The starting design is an 80-residue minibinder that lays three helices and two short strands against a TOMM leader peptide-binding protein from Rhizocola hellebori. All structures and binding outcomes here are computed predictions, and none comes from an assay.

Target: MLSAGPFGHRVASLLSPRPAVAPEFPDAAFDDVAVVVAALWRPSPALTQRIDDLAWALGKPWLLIEFDHPVVRVGPFLAPPEGPCISCYRARQSQFDENHETTSAICAAFDADPARGSAAFLPHHARIAAGLAELALSGQVAGQVLTADLLAGSIRTDQVLACHGCPRCGQSDELTRVSAGLHTLFRSFAAKADADVH

Starting design: GPSLEETMAEFVRALRLFIALRERGEDTSTVEFERPEVAEPIREFLEQLSLKELKIALEIVSTGDFRVTSGGRTYTLPPQ

Folding the sequences together gives this model.
Amino acid sequence: MLSAGPFGHRVASLLSPRPAVAPEFPDAAFDDVAVVVAALWRPSPALTQRIDDLAWALGKPWLLIEFDHPVVRVGPFLAPPEGPCISCYRARQSQFDENHETTSAICAAFDADPARGSAAFLPHHARIAAGLAELALSGQVAGQVLTADLLAGSIRTDQVLACHGCPRCGQSDELTRVSAGLHTLFRSFAAKADADVH
Amino acid sequence: GPSLEETMAEFVRALRLFIALRERGEDTSTVEFERPEVAEPIREFLEQLSLKELKIALEIVSTGDFRVTSGGRTYTLPPQ
């Protein structure tokens, strides 16, 4: 497990007794684990790209946990060589972000200053993140994102699809890629239908 | 919420409209959904596909035996 900042360290301690790896050495997060978890106290585009590059090289799934007040994002769950990859996730975030230029500038500032991030969080924010991470790790649904809006008190589930033309994900045969996307979409509908029965 | 069969029917209806509009070079934003609970995920999926990929998706779901496994259960979703 990899962790960064006070939020990340707290989430890591709730999920595992094992010492978390520092962001400077992401390779070590892949040692002797079936699934890598990265718990981060702020959006970290450069770091998450490095982790995903390692995950794709090693064929290991990983889960991103990100504090971006007032939101906690648990996901995407990424399972190389099945798409999506982290680049597809970022492209989708950008596509639906009304303030993407401001968001891009903030992310660049975060990449430029490793000490910058959210210093303030409440202990229950970390517990919510850890609980959602346990759900995501039990489900292992490629592209799933669980988002907690800490102000509204709501939780939502989203599905990230591999982007058409992605250099990493889009190299698959078109038939295989479309078939995988259809199965991922309808697995999410089936999971929701099963939950509604209860 | 709609059943998986109702969701597949909505998906196929939207898919055929997307193909028809894209073949004419028309905007797919005008496609309306009868089941709003599933509209956004379906729209997001279809908008990410090229016209060739939309036709591939239609072939896959139209062969009559599309199967999805969730929670240890297998669902067979015939086209309609």
């Amino acid at each position: 497990m990899l962790s960064a900042g006070p939020f990340g360290h707290r989430v890591a301690s709730l999920l595992s007794p094992r010492p978390a790896v520092a962001p400077e050495f992401p390779d070590a997060a892949f040692d002797d684990v079936a699934v890598v978890v990265a718990a981060l106290w702020r959006p970290s585009p450069a770091l998450t790209q490095r982790i995903d590059d390692l995950a794709w090289a090693l064929g290991k799934p990983w889960l991103l946990i990100e504090f971006d007040h007032p939101v906690v994002r648990v996901g995407p769950f990424l399972a190389p060589p099945e798409g999506p990859c982290i680049s597809c996730y970022r492209a989708r975030q950008s596509q639906f972000d009304e303030n993407h230029e401001t968001t891009s500038a903030i992310c660049a500032a975060f990449d430029a200053d490793p000490a910058r991030g959210s210093a303030a969080f409440l202990p229950h924010h970390a517990r919510i993140a850890a609980g959602l991470a346990e759900l995501a790790l039990s489900g292992q649904v490629a592209g799933q994102v669980l988002t907690a809006d800490l102000l509204a008190g709501s939780i939502r589930t989203d599905q990230v699809l591999a982007c058409h033309g992605c250099p990493r994900c889009g190299q698959s045969d078109e038939l295989t890629r479309v078939s995988a996307g259809l199965h991922t979409l309808f697995r999410s509908f089936a999971a929701k239908a099963d939950a509604d029965v209860h | 919420g709609p059943s998986l069969e109702e969701t597949m029917a909505e998906f196929v209806r939207a898919l055929r409209l997307f193909i028809a509009l894209r073949e004419r070079g028309e905007d797919t934003s005008t496609v309306e959904f009868e089941r709003p609970e599933v509209a956004e995920p379906i729209r997001e999926f279809l908008e990410q596909l090229s016209l060739k990929e939309l036709k591939i998706a239609l072939e896959i779901v139209s062969t009559g035996d599309f199967r999805v496994t969730s929670g240890g259960r297998t669902y067979t979703l015939p086209p309609q």

The binder mainly grips a helical stretch of the target. Its Phe11, Phe45, Ile60 and Phe66 surround target Leu182 and nearby hydrophobic side chains, while its Glu44, Lys52 and Glu53 form salt bridges. Residues numbered above 80 always belong to the target here, and the rest to the binder. Each mutant is made from the working design, the best so far, and compared with it.

Should we worry that T7V, E53L and R67M might harm binding?

Result: No, predicted binding is about the same, so the starting design stays. Leu53 gives up a hydrogen bond to target His164 and a salt bridge to Arg177, but also removes a negative charge beside Glu174, which may compensate. Val7 still touches Phe189, and Met67 keeps the backbone hydrogen bond to His183.

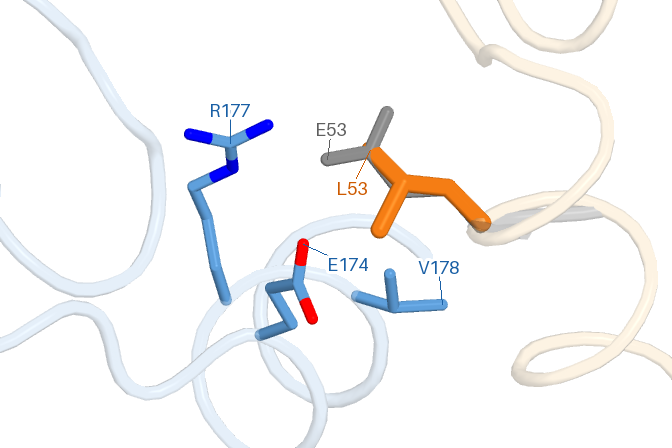
E53L near target Glu174, Arg177 and Val178, with the old binder laid onto the new pose (old side chain gray, new orange, target blue). The close-ups each come from a single predicted structure, whose polar contacts are dashed; the text counts only contacts that most of the models share.

Are F11L, Q48D and F66M expected to increase affinity?

Result: No, a decrease is expected. The mutant cannot be placed reliably, so its contacts are unknown. It loses two aromatic rings that cover target Leu182 and Phe186 and puts a charge where Gln48 meets Leu161, any of which could hurt.

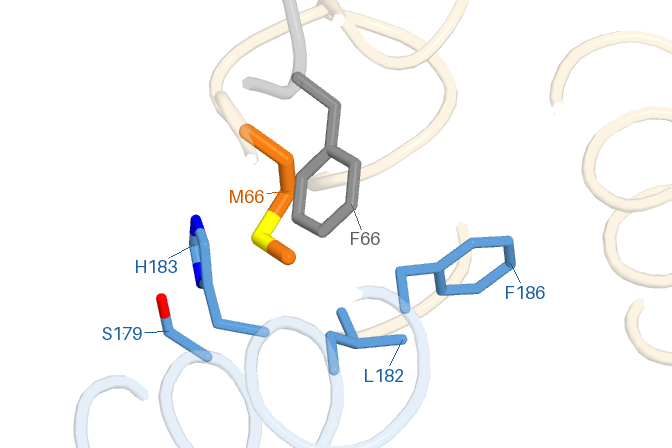
F66M laid onto the earlier pose, beside target Ser179, Leu182, His183 and Phe186.

What are F11R, E44D and F45V likely to do to binding?

Result: They likely diminish it greatly, and no dependable pose emerges. Phe11 and Phe45 both rest against target Leu182 and Leu185, a greasy surface that probably suits neither a charged arginine nor a small valine. Asp44 also shortens the side chain that pairs with Arg92.

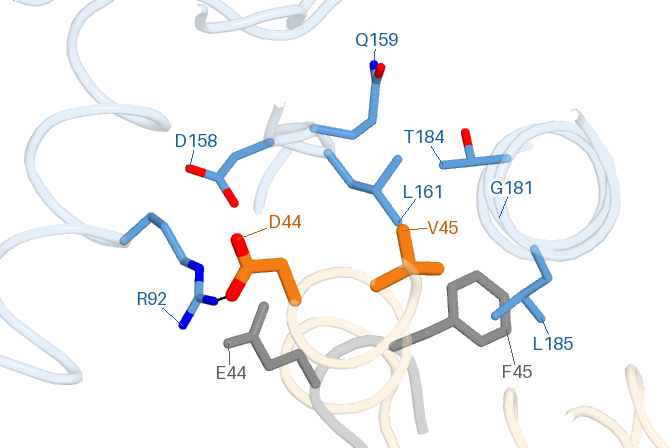
F45V and E44D, with target Arg92, Leu161 and Leu185.

Would you expect E44Y and E47L to destabilise the complex?

Result: No, it is likely stabilised, and this mutant becomes the working design. Position 44 trades its salt bridge with target Arg92 for packing against Phe96, Asp158 and Val160. Where Glu47 has no lasting contact, Leu47 meets Phe96 and hydrogen-bonds through its backbone to Gln95. Together they seem to cover a patch that the glutamates leave unused.

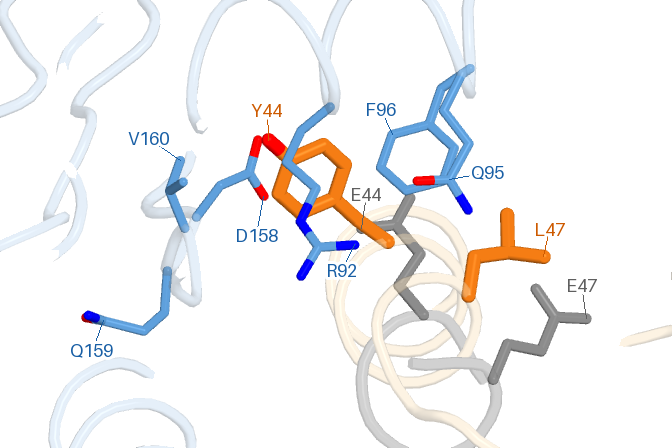
E44Y and E47L, with target Arg92, Gln95, Phe96, Asp158 and Val160.

What do E37F, Y44M and L49W do to binding?

Result: They are predicted to impair it severely. Met44 keeps target Phe96 but loses Asp158 and Val160, perhaps for want of a broad ring. Phe37 finds no stable partner, and the added reach of Trp49 to Val178 and Leu182 does not rescue the mutant.

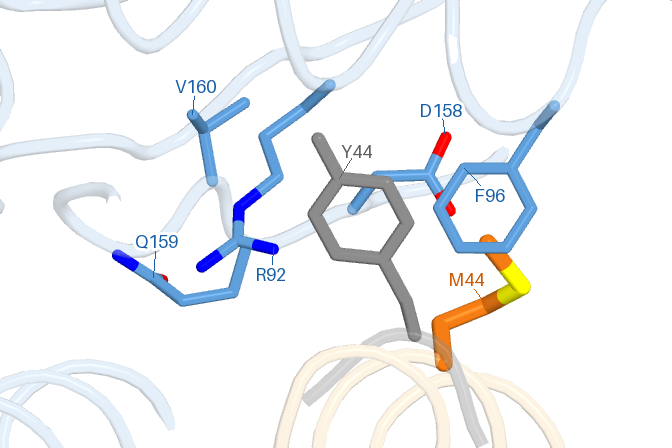
Y44M, with target Phe96, Asp158 and Val160.

Is the mutant with F45M and F66L a better binder than the working design?

Result: No, it is predicted to be far poorer, with no trustworthy pose. Both substitutions remain hydrophobic, which suggests that size or ring shape also matters around target Leu182, at one position or both.

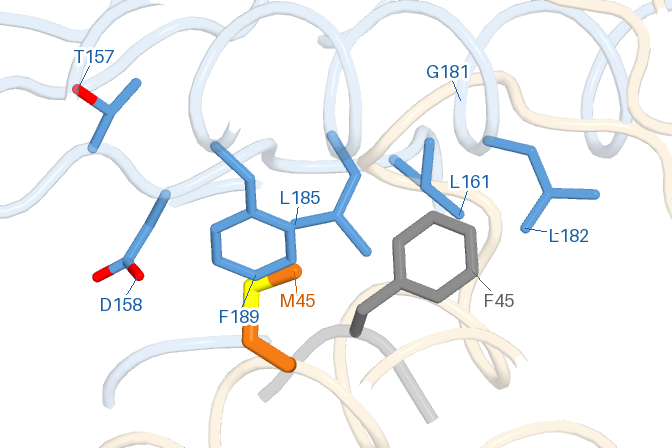
F45M laid onto the earlier pose, beside target Leu161, Gly181, Leu182 and Leu185.

Is there reason to fear that M8F, P41S and I60L weaken binding?

Result: No, they are predicted to enhance it, and all three are carried forward. Ser41 keeps the contact with target Phe189 and adds a hydrogen bond to the Thr157 backbone, which proline cannot donate. Phe8 stays on Phe186, and Leu60 adds Val178 to its neighbours. Any of these could contribute.

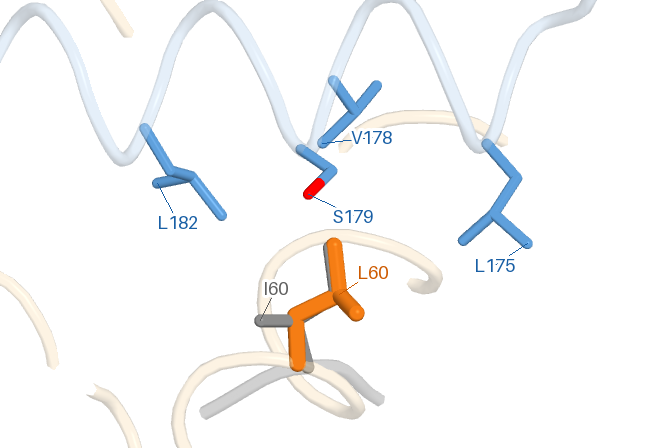
I60L, with target Leu175, Val178, Ser179 and Leu182.

Is affinity expected to rise with S41N, L47E and Q48R?

Result: No, a large drop is expected. Gln48 hydrogen-bonds to target Arg92 and the backbone of Gln159 and Leu161, whereas the longer Arg48 merely leans on Arg92. Asn41 loses the bond to Thr157, and Glu47 lets go of Gln95 and Phe96, so the damage may be shared.

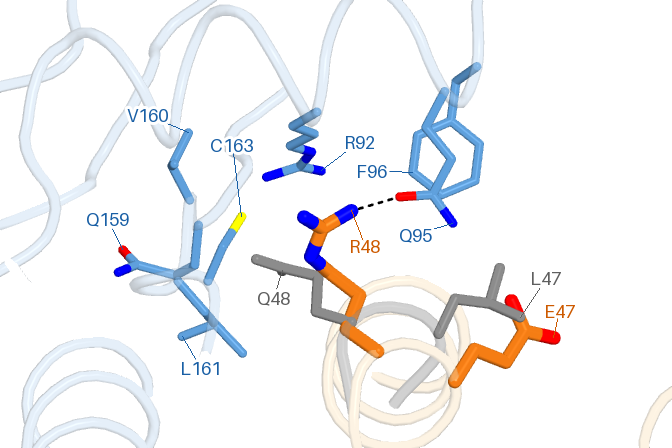
Q48R and L47E, with target Arg92, Gln95, Phe96, Gln159 and Leu161.

How are Y44K, F66Y and T76I likely to affect binding?

Result: They likely weaken it sharply. Of the tyrosine's partners, Lys44 retains only target Phe96, and it brings a positive charge near Arg156. Tyr66 gains a hydrogen bond to the His183 backbone but leaves Leu182. Position 76 has no lasting contact either way.

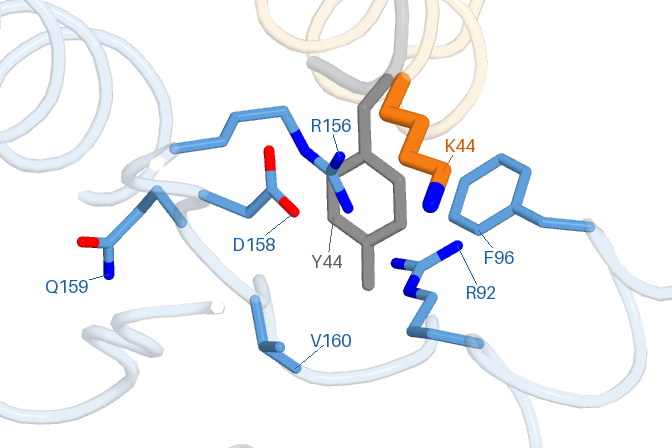
Y44K, with target Phe96, Arg156, Asp158, Gln159 and Val160.

Would you expect G1S and Y44K to make the complex less stable?

Result: Yes, it is likely much less stable, even though Ser1 hydrogen-bonds to target Asp196 and Lys44 forms a salt bridge with Asp158. The lost tyrosine packing and the charge near Arg156, shared with the previous mutant, are the probable causes.

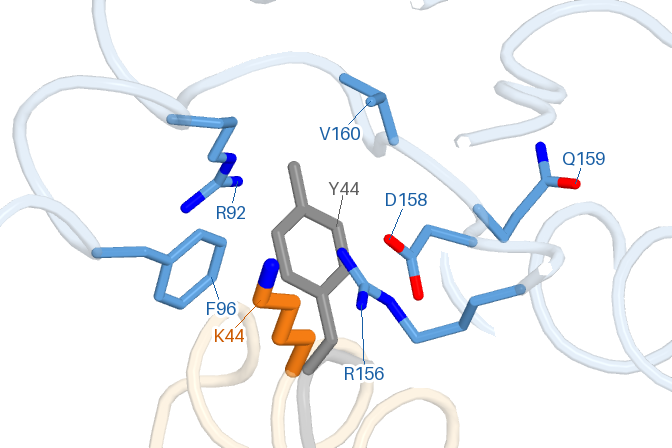
Y44K, with target Arg92, Phe96, Arg156 and Asp158.

What effect do T7L and F66H have on binding?

Result: They leave predicted binding about unchanged and are not kept. Leu7 stays on target Phe189, while His66 loses the phenylalanine's hold on Leu182, His183 and Phe186. New contacts elsewhere, such as binder Phe11 with Phe189, may compensate. Phe66 appears replaceable, at least alongside Leu7.

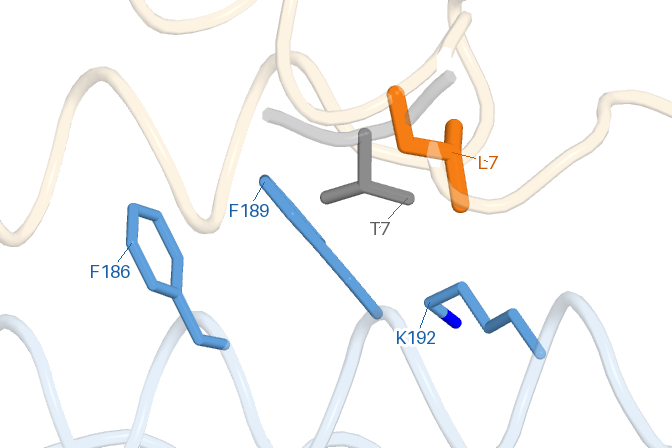
T7L, with target Phe186, Phe189 and Lys192.

Does the mutant with L47Q and R67Q bind better than the working design?

Result: No, they are predicted to be on par, so the working design stands. Gln47 still lies against target Phe96, though the bond to Gln95 goes. Position 67 binds His183 through its backbone, which probably explains its tolerance of different side chains.

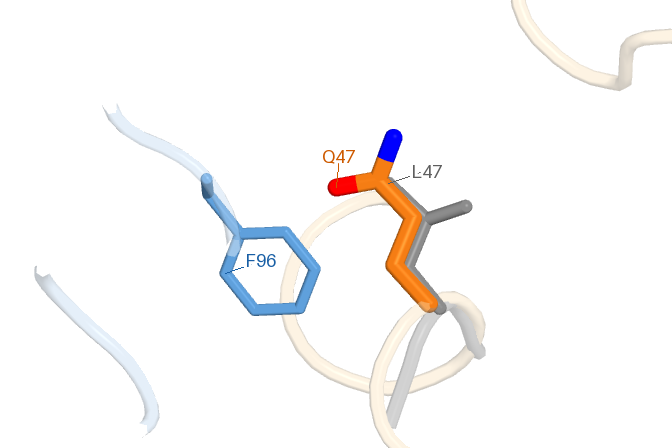
L47Q, with target Phe96.

Should we worry that E40K, I56A and V61L might harm binding?

Result: No, binding is predicted to improve, and this becomes the working design. The contacts do not explain why: Lys40 sits near the like charge of target Arg156, Ala56 only grazes Leu175 where isoleucine also covers Glu174 and Val178, and Leu61 touches Leu182 as valine does.

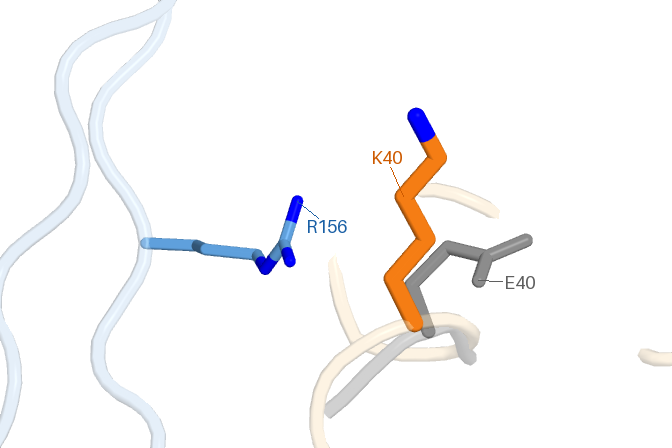
E40K, with target Arg156.

Are K40E, Y44E and L60I expected to increase affinity?

Result: No, a large decrease is expected. Both glutamates form salt bridges with target Arg156, and Ile60 adds Val178. However, Glu44 sits near the negative Asp158 and forfeits the tyrosine's packing and its hydrogen bond to Gln93, which plausibly outweighs those gains.

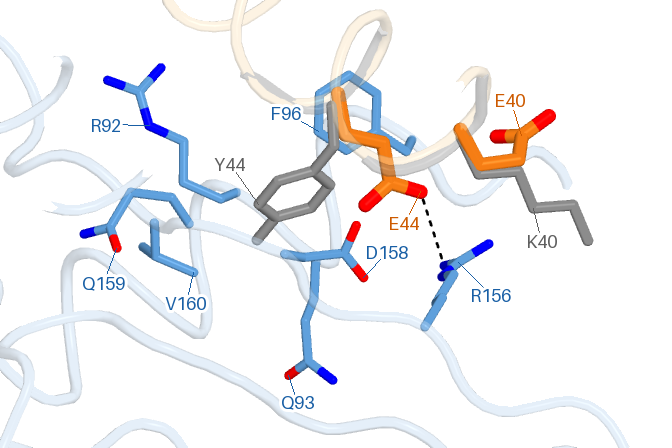
Y44E and K40E, with target Gln93, Phe96, Arg156 and Asp158.

What are K40R and I42V likely to do to binding?

Result: They likely diminish it. Arg40 remains beside target Arg156 and the smaller Val42 on Phe189. Elsewhere, binder Val38 loses Phe189 and Leu60 loses Leu175 and Leu182, suggesting an indirect loosening of the fit.

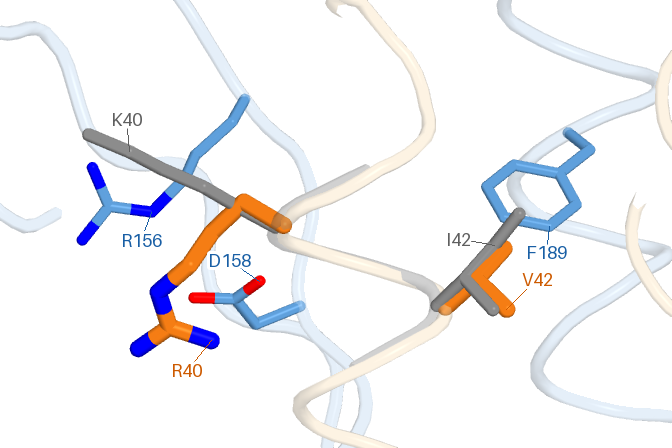
K40R and I42V, with target Arg156, Asp158 and Phe189.

Would you expect Y44E and L47E to destabilise the complex?

Result: Yes, it is likely destabilised a great deal. Glu47 preserves the contacts with target Gln95 and Phe96, so suspicion falls mainly on Glu44, which again exchanges broad packing for a like charge near Asp158.

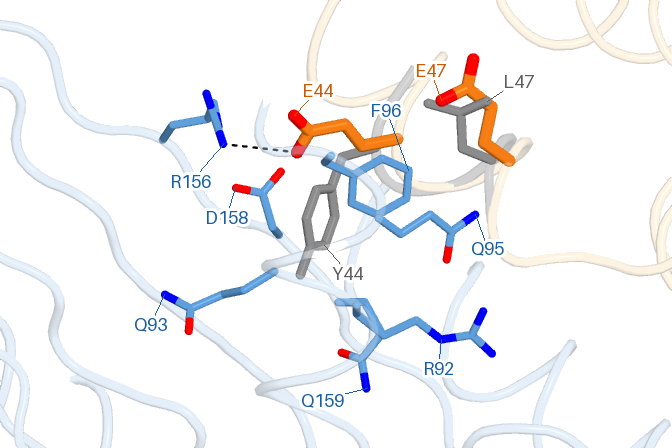
Y44E and L47E, with target Gln93, Gln95, Phe96 and Asp158.

What do Q48N, A56Y and F66S do to binding?

Result: They are predicted to impair it badly, leaving no reliable pose to inspect. Asn48 may be too short for the glutamine's hydrogen bonds, Tyr56 adds bulk near target Leu175, and Ser66 removes a ring from Phe186. Their effects cannot be separated.

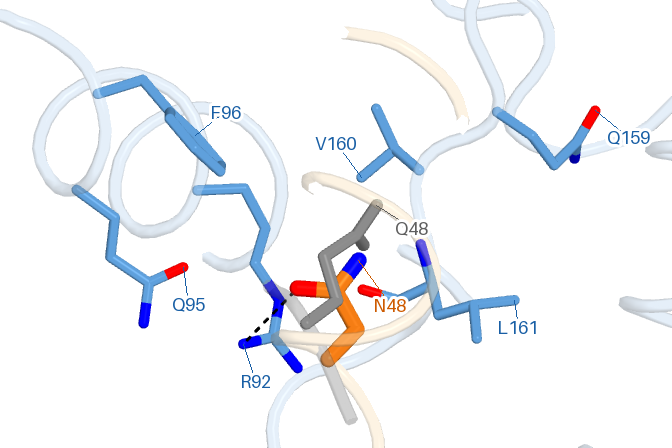
Q48N, with target Arg92, Phe96, Gln159 and Leu161.

The best design overall carries M8F, E40K, P41S, E44Y, E47L, I56A, I60L and V61L. Its interface is modelled with confidence, and it is predicted to bind far better than the start.

Final design: GPSLEETFAEFVRALRLFIALRERGEDTSTVEFERPEVAKSIRYFLLQLSLKELKAALELLSTGDFRVTSGGRTYTLPPQ

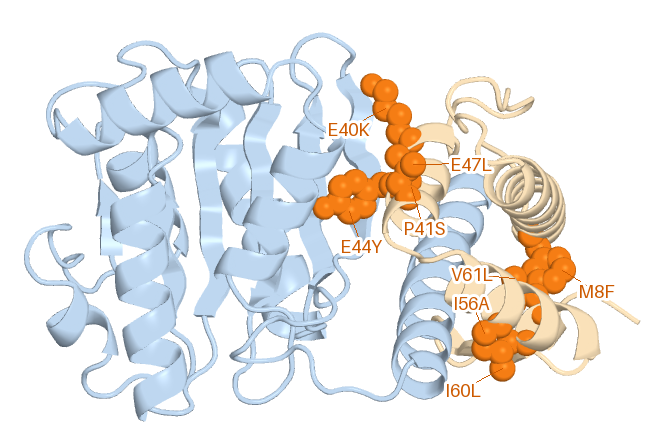
The final complex, with the target pale blue, the binder pale orange and side chains that differ from the start as orange spheres.

Since no substitution is tested alone, the preferences at each position are inferences. The predictions favor hydrophobic cover for target Leu175, Leu182, Leu185, Phe186 and Phe189, supplied by binder Phe11 and Phe45 with support from Phe8, Ile42, Leu60 and Leu61. They also favor engaging the patch around target Phe96 and Thr157 to Leu161, with a broad aromatic Tyr44, a small hydrogen-bonding Ser41, and a Gln48 that reaches the target backbone.

Binder position 47 accepts leucine or glutamine, and positions 7 and 67 tolerate change. Phenylalanine is the safer choice at 66, although histidine passes in one combination. The predictions argue against charged or non-aromatic replacements for Tyr44, losing the rings at 11 and 45, changing the length or charge of Gln48, and gaining salt bridges at the expense of packing.